Editing a minibinder against a NUDIX domain-containing protein

The target is a NUDIX domain-containing protein from Bacillales: MNFPVSIKGIIIREDNVLLLKNERNEWELPGGRLEKGEAPQKCLIREIKEELNIDCTVKQLVDTWVYEVLPGKQVFIVIYYCECDDFSQLKISEEHVEYGWVSLSKLKQSQIPEGYLNSIFKVI

The starting minibinder is: DVLKRLMALFEELRKMGKSPEGIVSILSRFLERNLDKIKDKNLRRILRNIVIFYEQNGPESAEQLYNVFKEFLEELKRR

A model of the two together, with the target as the first chain:
């Protein structure tokens, strides 16, 4: 049985959170699968650089979440708070559809899985 | 108290040369018996979800969970 572990990062700028839109038209936190032997913080830095072309510092672990994406298909989500000083080079990879700075005040109106929503509100 | 015991157990098992799988198994069993004694709700949820995921996925998840456990316990030492 092969259940992936994903490392996700919360990045906030001026009351907005940085999100990626997935193929289901839902917002999700940036990040990705933890590779074998890889440290979670290194994974997150690597994935955010690949997805958004920005350099972050990984801060505290905020939450974990066993996310059942489909019946019988689970992903273990590990969520960190992250800080980034420079967004001038921000560029979504060709493999992703869209990114956005979503207002914290409008976040509950957005299509975002509850686990991400709950984690974001723990850091504000 | 329970978190200090967890951290001490982790270090002891590493010094004994236990495999990542062995360490995760033992830590998970310790947590099963002691999670309710952790008063911090956020820390309790974090640790509970690790245990749940290990129970559902068994040895195949152990190496990934070991790295998550290790980083989390190192962070707790800093708190």
């Amino acid at each position: 049985m092969n259940f992936p572990v994903s490392i996700k990062g919360i990045i906030i700028r001026e009351d907005n959170v940085l999100l990626l839109k997935n193929e289901r038209n839902e917002w999700e936190l940036p990040g990705g699968r933890l590779e074998k032997g890889e440290a979670p913080q290194k994974c997150l830095i690597r994935e955010i650089k690949e997805e958004l072309n920005i350099d972050c510092t990984v801060k505290q672990l905020v939450d974990t979440w066993v996310y059942e994406v489909l019946p019988g298909k689970q992903v273990f989500i590990v969520i960190y708070y992250c800080e980034c000083d420079d967004f001038s080079q921000l560029k979504i990879s060709e493999e992703h559809v869209e990114y956005g700075w979503v207002s914290l005040s409008k976040l509950k109106q957005s299509q975002i899985p509850e686990g991400y929503l709950n984690s974001i509100f723990k850091v504000i | 108290d329970v978190l200090k015991r967890l951290m001490a157990l982790f270090e002891e098992l590493r010094k004994m040369g236990k495999s990542p799988e062995g360490i995760v198994s033992i830590l998970s069993r310790f947590l099963e018996r002691n999670l309710d004694k952790i008063k911090d709700k956020n820390l309790r949820r974090i640790l509970r979800n690790i245990v749940i995921f290990y129970e559902q996925n068994g040895p195949e998840s152990a190496e990934q969970l070991y790295n998550v456990f290790k980083e989390f316990l190192e962070e707790l030492k800093r708190r």

All structures and binding outcomes described here come from a model, and none has been measured.

1. What happens when p.Phe53Trp in the binder's helix 3 is paired with p.Leu65Trp in helix 4? The pair is predicted to be strongly deleterious, so the starting design remains the parent. There, both residues lie against target Phe76, and Phe53 also meets target Phe3. The variant has no reliable placement on the target. Two bulky indole rings may crowd this shared patch, but the round cannot separate their effects.

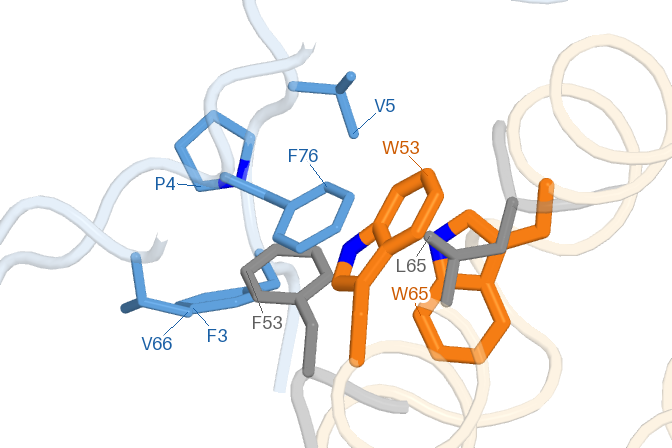
Binder edits p.Phe53Trp and p.Leu65Trp near target Phe3 and Phe76, with old side chains gray, new ones orange and target residues blue. Each close-up shows one of several predicted models, with close polar atoms joined by dashes; the discussion ignores those that don't recur across predictions.

2. How does p.Glu71Asp, in helix 4, fare? It scores below the parent and is dropped. Binder Glu71 rests on target Ala39, Pro40 and Gln41, and hydrogen-bonds to the Gln41 backbone and Tyr80. With aspartate, the model is unsure of the complex. Holding the charge closer to the backbone may place it awkwardly, and aspartate is also a poorer helix former.

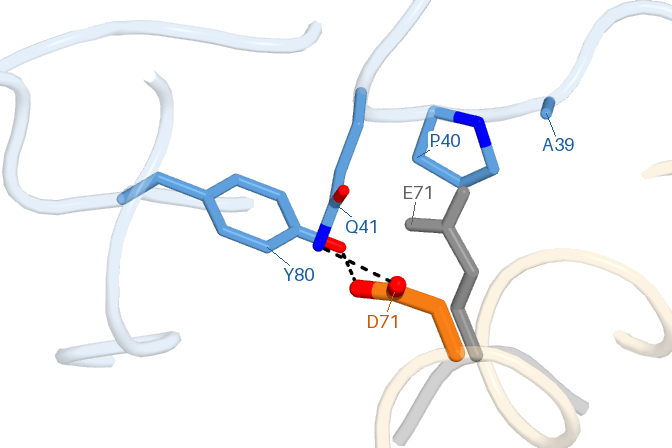
Binder edit p.Glu71Asp with target Ala39, Pro40, Gln41 and Tyr80.

3. What does p.Asn49His do in helix 3? By the model, this variant is less likely to bind, and the parent stays. Binder Asn49 hydrogen-bonds to both the backbone and side chain of target Thr64, and nestles against Thr64 and Phe76. Histidine yields no dependable arrangement. Although it too can form hydrogen bonds, its ring probably cannot match the geometry of the small amide.

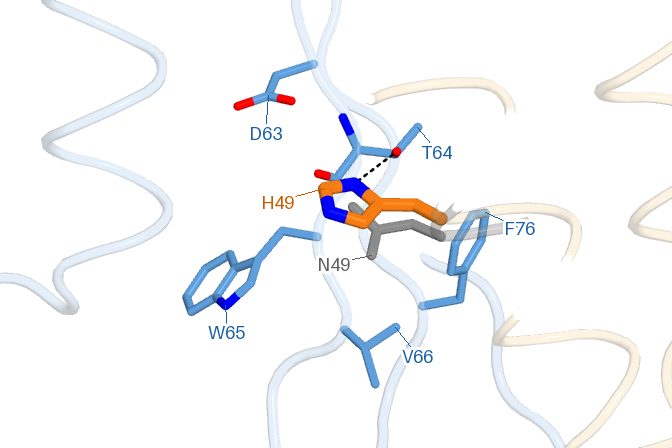
Binder edit p.Asn49His with target Thr64 and Phe76.

4. What follows from combining p.Ile46Thr in helix 3 with p.Val68Tyr in helix 4? The variant scores far below the parent, and neither edit is kept. Binder Ile46 lies on target Leu61 and Asp63, with its backbone hydrogen-bonded to Thr64, while binder Val68 sits against target Val78. The new complex is uncertain. Threonine offers less hydrophobic surface and tyrosine needs much more room, so either could be responsible.

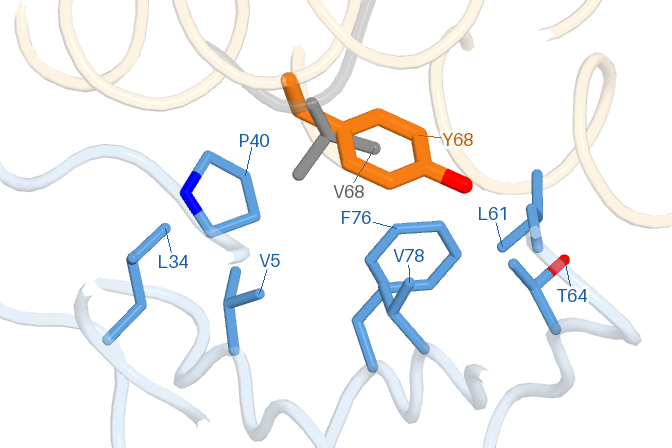
Binder edit p.Val68Tyr with target Val5, Leu34, Phe76 and Val78.

5. What is the effect of p.Ile46Tyr? It is predicted to be strongly deleterious and is discarded. The parent's isoleucine fits against target Leu61 and Asp63, whereas the tyrosine variant finds no convincing position. A long aromatic side chain may hold helix 3 away from the target strand, which could also disturb the binder's backbone hydrogen bond to target Thr64.

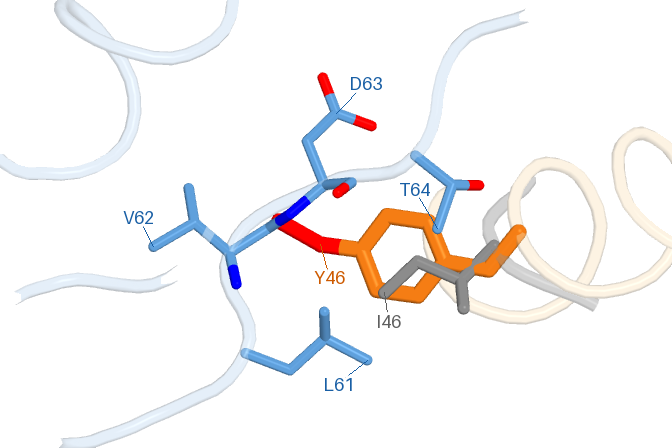
Binder edit p.Ile46Tyr with target Leu61, Asp63 and Thr64.

6. How does the model respond to p.Asn49Ile? It finds the variant much less likely to bind, so the parent is unchanged. Isoleucine has no polar side-chain atoms to replace the hydrogen bonds from binder Asn49 to target Thr64, and no trustworthy complex emerges. Taken with round 3, this suggests that the site needs both polarity and a compact shape.

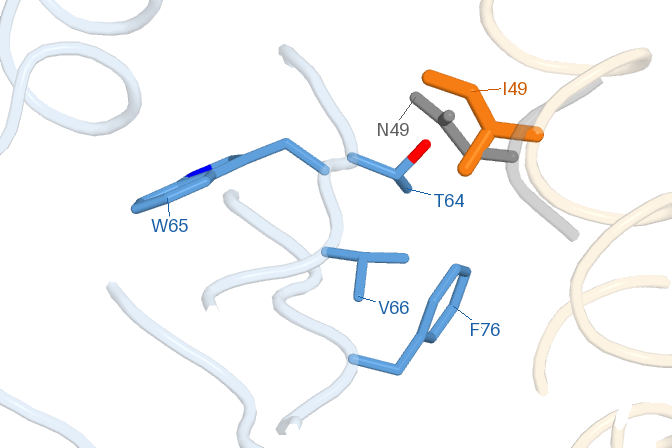
Binder edit p.Asn49Ile with target Thr64, Val66 and Phe76.

7. What if p.Ile46Tyr is joined by p.Glu75Gln in helix 4? Together they score far below the parent and are set aside. Binder Ile46 and Glu75 both touch target Leu61, and Glu75 also meets Gln60 and hydrogen-bonds to the Leu61 backbone. The variant's placement is unresolved. Since the tyrosine alone gives a similar predicted loss, little can be learned about removing the charge at 75.

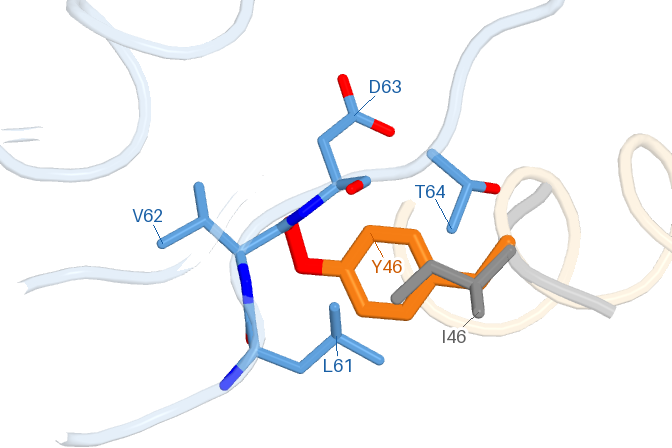
Binder edit p.Ile46Tyr beside target Leu61, Val62, Asp63 and Thr64.

8. Where does p.Glu75Val leave the design? It falls below the parent in the prediction and is not retained. Binder Glu75 reaches along target Gln60 to hydrogen-bond with the backbone of Leu61, in a loop. A short, nonpolar valine side chain cannot make that bond and suits a helix less well. Either may explain why the model cannot settle on a complex.

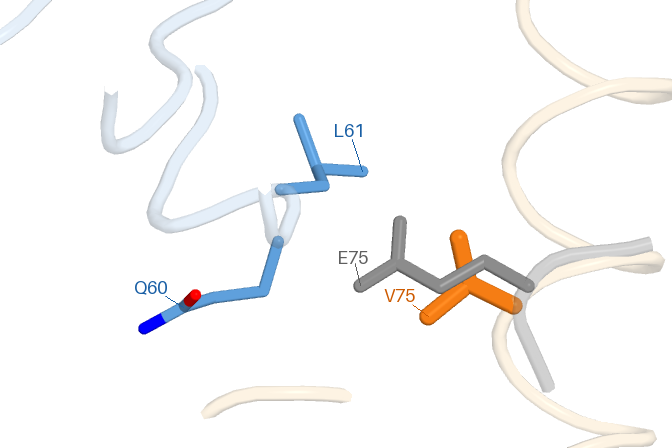
Binder edit p.Glu75Val with target Gln60 and Leu61.

9. What does p.Phe53Trp do by itself? It is predicted to be beneficial, and this variant becomes the parent. Phenylalanine touches target Phe3 and Phe76; tryptophan keeps both and adds Val66, Gln74 and Val75. The larger ring appears to cover this mostly hydrophobic patch more fully. Elsewhere, binder Arg45 now leans on target Asp63, and binder Glu60 loses its hydrogen bond to the backbone of target Met1. The predicted loss in round 1 therefore points to p.Leu65Trp, alone or through crowding between the tryptophans.

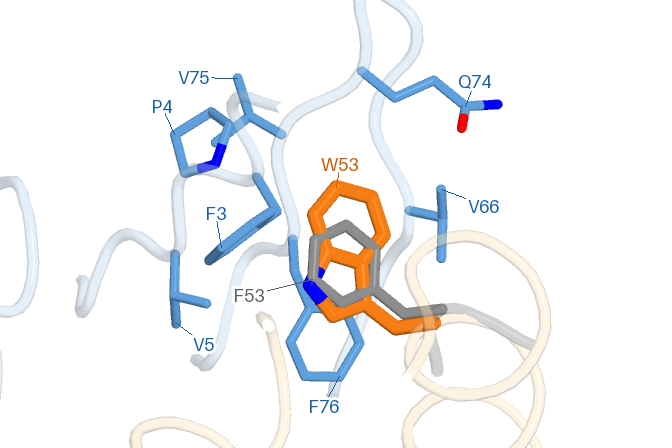
Binder edit p.Phe53Trp with target Phe3, Val66, Gln74, Val75 and Phe76.

10. What comes of p.Asn42Lys in helix 3? The variant is far less likely to bind, by the model, and is dropped. Binder Asn42 only grazes target Lys122, and with lysine the complex becomes uncertain. Repulsion between neighboring positive charges is a plausible cause, so even a position with little contact may restrict the choice of side chain.

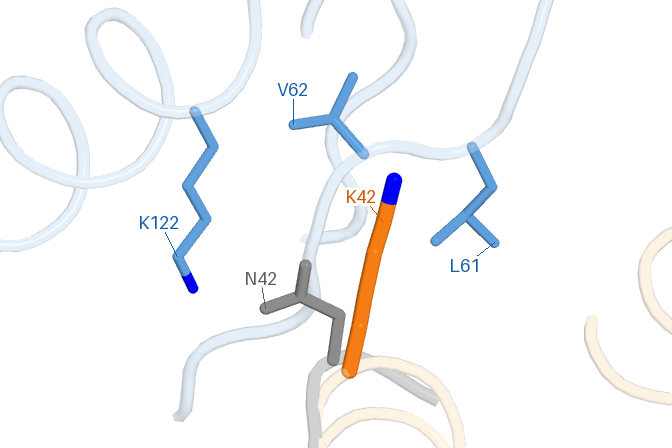
Binder edit p.Asn42Lys with target Leu61, Val62 and Lys122.

11. How does p.Ile46Ser compare with the parent? It scores far lower, and isoleucine stays. Small, polar serine has little surface to replace the contact of binder Ile46 with target Leu61 and Asp63, and the model gives no secure placement. With tyrosine also disfavored, the position seems to need a medium-sized hydrophobic side chain.

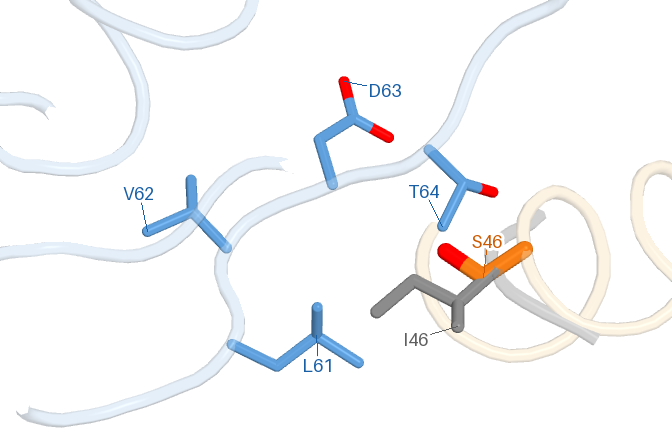
Binder edit p.Ile46Ser with target Leu61, Asp63 and Thr64.

12. What happens with p.Ile50Arg, also in helix 3? The edit is predicted to be highly deleterious and is not carried forward. Binder Ile50 presses against the ring of target Phe76, while the arginine variant has no dependable structure with the target. Burying a long, charged side chain in this nonpolar patch would probably cost too much in lost hydration.

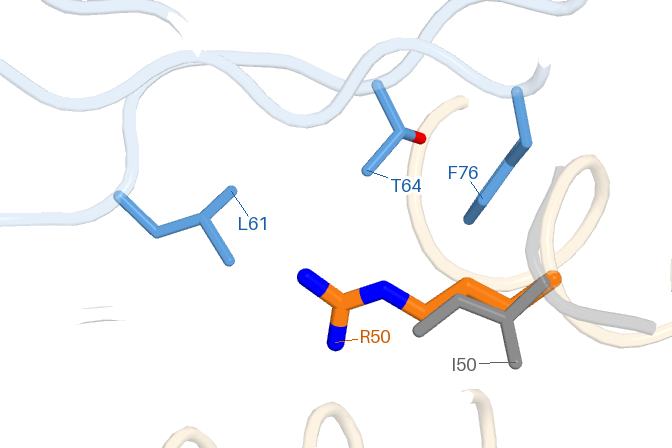
Binder edit p.Ile50Arg, laid onto the parent's pose, with target Leu61, Thr64 and Phe76.

13. What results from p.Ile46Tyr together with p.Gln56Thr in helix 3? This pair scores far below the parent, which stands. Binder Gln56 just brushes target Gln74 in the current parent, whereas Ile46 sits firmly on target Leu61 and Asp63. The variant cannot be placed with confidence. Tyrosine could account for that, as in round 5, leaving the threonine's effect unknown.

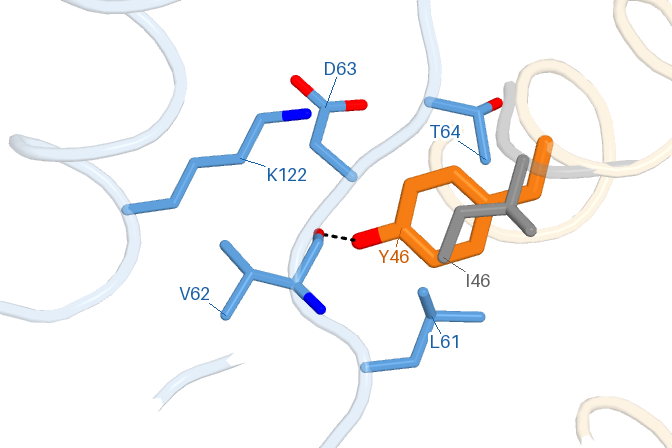
Binder edit p.Ile46Tyr with target Leu61, Asp63, Thr64 and Lys122.

14. How do p.Ile52Leu in helix 3 and p.Glu75Leu in helix 4 fare together? The model makes binding much less likely, and both are discarded. Binder Ile52 has no consistent contact with the target, while Glu75 touches target Gln60 and hydrogen-bonds to the Leu61 backbone. The new arrangement is unclear. Losing that bond would fit the valine result in round 8, though an effect of Leu52 on the binder's fold cannot be excluded.

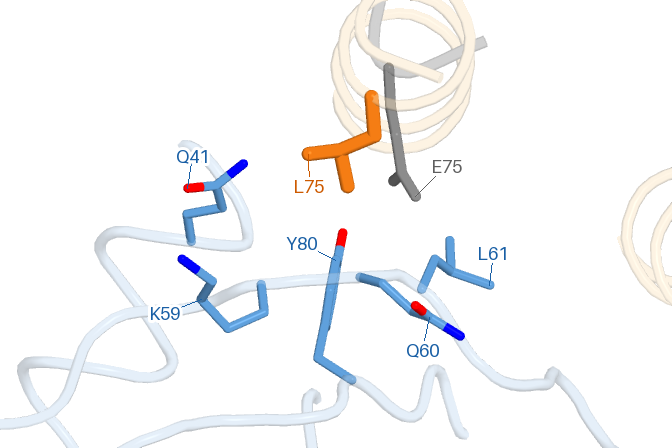
Binder edit p.Glu75Leu with target Lys59, Gln60 and Leu61.

15. What about p.Trp53Thr in helix 3 with p.Gln64Ile in helix 4? The combination is predicted to be strongly deleterious, so the parent remains. Threonine is too small to span the target patch from Phe3 to Phe76 that binder Trp53 covers. Binder Gln64 lies on target Val5 and Leu34 and hydrogen-bonds to the Leu34 backbone, which an isoleucine side chain cannot do. No reliable complex results, and either loss could be the cause.

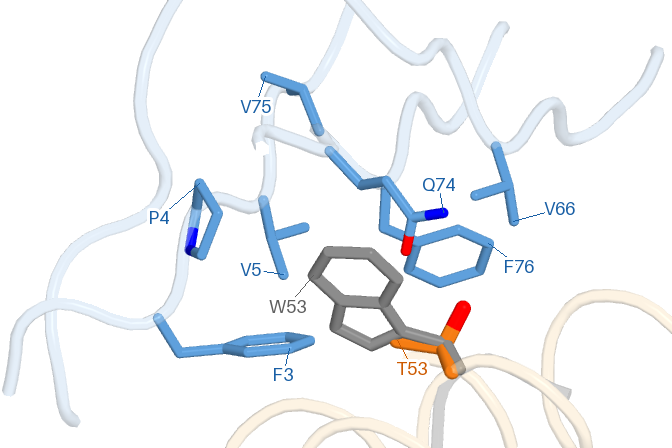
Binder edit p.Trp53Thr with target Phe3, Val66, Gln74, Val75 and Phe76.

16. What is the effect of p.Glu71Ala? It scores above the parent and is carried forward. Binder Glu71 touches target Pro40 and Gln41 and hydrogen-bonds to the Gln41 backbone and Tyr80; alanine keeps only the Pro40 contact. Contacts alone do not explain the gain. Perhaps those bonds fail to repay the cost of partly burying a charge, and alanine also favors a helix. Aspartate in round 2 retains the charge and offers no such help to the helix.

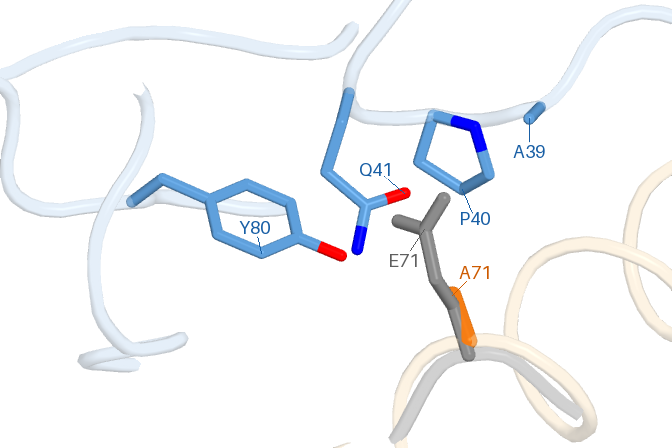
Binder edit p.Glu71Ala with target Pro40, Gln41 and Tyr80.

17. What does p.Glu60Asp do in helix 4? It is predicted to be neutral, and the parent keeps glutamate. Both binder side chains rest against target Phe3 and carry the same charge. This contact, near the target's N-terminus, seems insensitive to a small change in length.

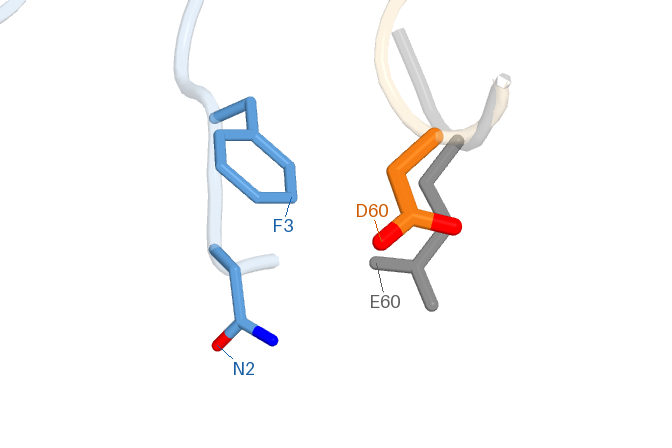
Binder edit p.Glu60Asp with target Asn2 and Phe3.

18. What happens when p.Arg45Asn in helix 3 accompanies p.Asn67Glu in helix 4? The variant scores far above the parent, and both edits are kept. Binder Arg45 forms a salt bridge with target Asp63 but also lies close to the positive target Lys122. Asn45 hydrogen-bonds to Asp63 instead, which may preserve a polar link while relieving repulsion. Binder Asn67 only skims target Gly37, Glu38 and Pro40, whereas Glu67 settles against Gly37 and Glu38, despite sharing the latter's charge. Neither edit is tested alone, so the credit cannot be divided.

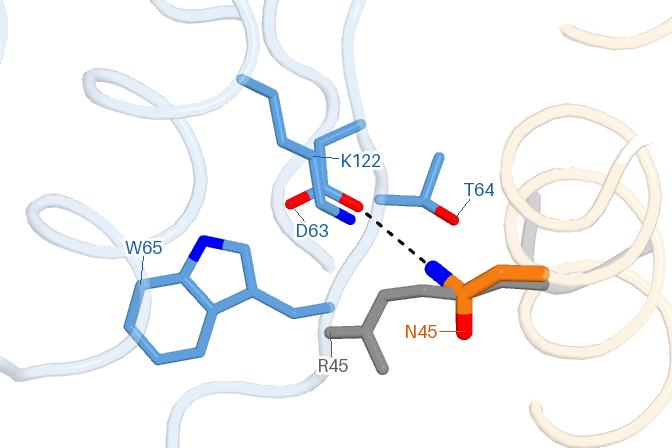
Binder edit p.Arg45Asn with target Asp63, Thr64 and Lys122.

The best design overall comes from round 18 and carries p.Arg45Asn, p.Phe53Trp, p.Asn67Glu and p.Glu71Ala. It is predicted to be far more likely to bind than the starting design, with a confidently modelled interface.

Its sequence is: DVLKRLMALFEELRKMGKSPEGIVSILSRFLERNLDKIKDKNLRNILRNIVIWYEQNGPESAEQLYEVFKAFLEELKRR

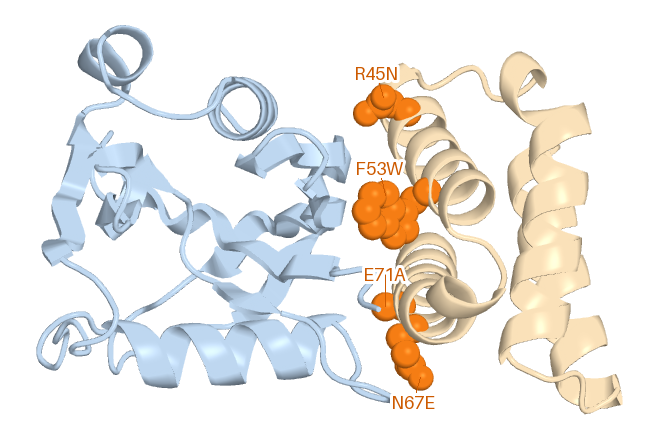
The whole final complex, with the target pale blue, the binder pale orange and side chains that differ from the start as orange spheres.

For this target, the predictions favor a hydrophobic center presented by binder helices 3 and 4. They prefer a large aromatic residue at binder position 53, covering target Phe3, Val66 and Phe76, and medium-sized aliphatic residues at 46, against target Leu61, and at 50, against target Phe76. Binder Leu65, Val68 and Phe72 complete the modelled patch, though none is edited alone.

Around this center, the model favors particular polar contacts: binder Asn49 with target Thr64, and binder Glu75 with the backbone of target Leu61. Binder Gln64 makes a similar bond to the backbone of target Leu34, but its separate value is untested. Small, uncharged alanine is preferred at binder position 71, beside target Pro40. Asn45 and Glu67 are favored as a pair, and position 60 accepts either acidic residue.

The predictions weigh against tyrosine or serine at binder position 46, histidine or isoleucine at 49, arginine at 50, aspartate at 71 and valine at 75. They also suggest avoiding extra bulk at 65 alongside Trp53, and keeping positive charge away from target Lys122.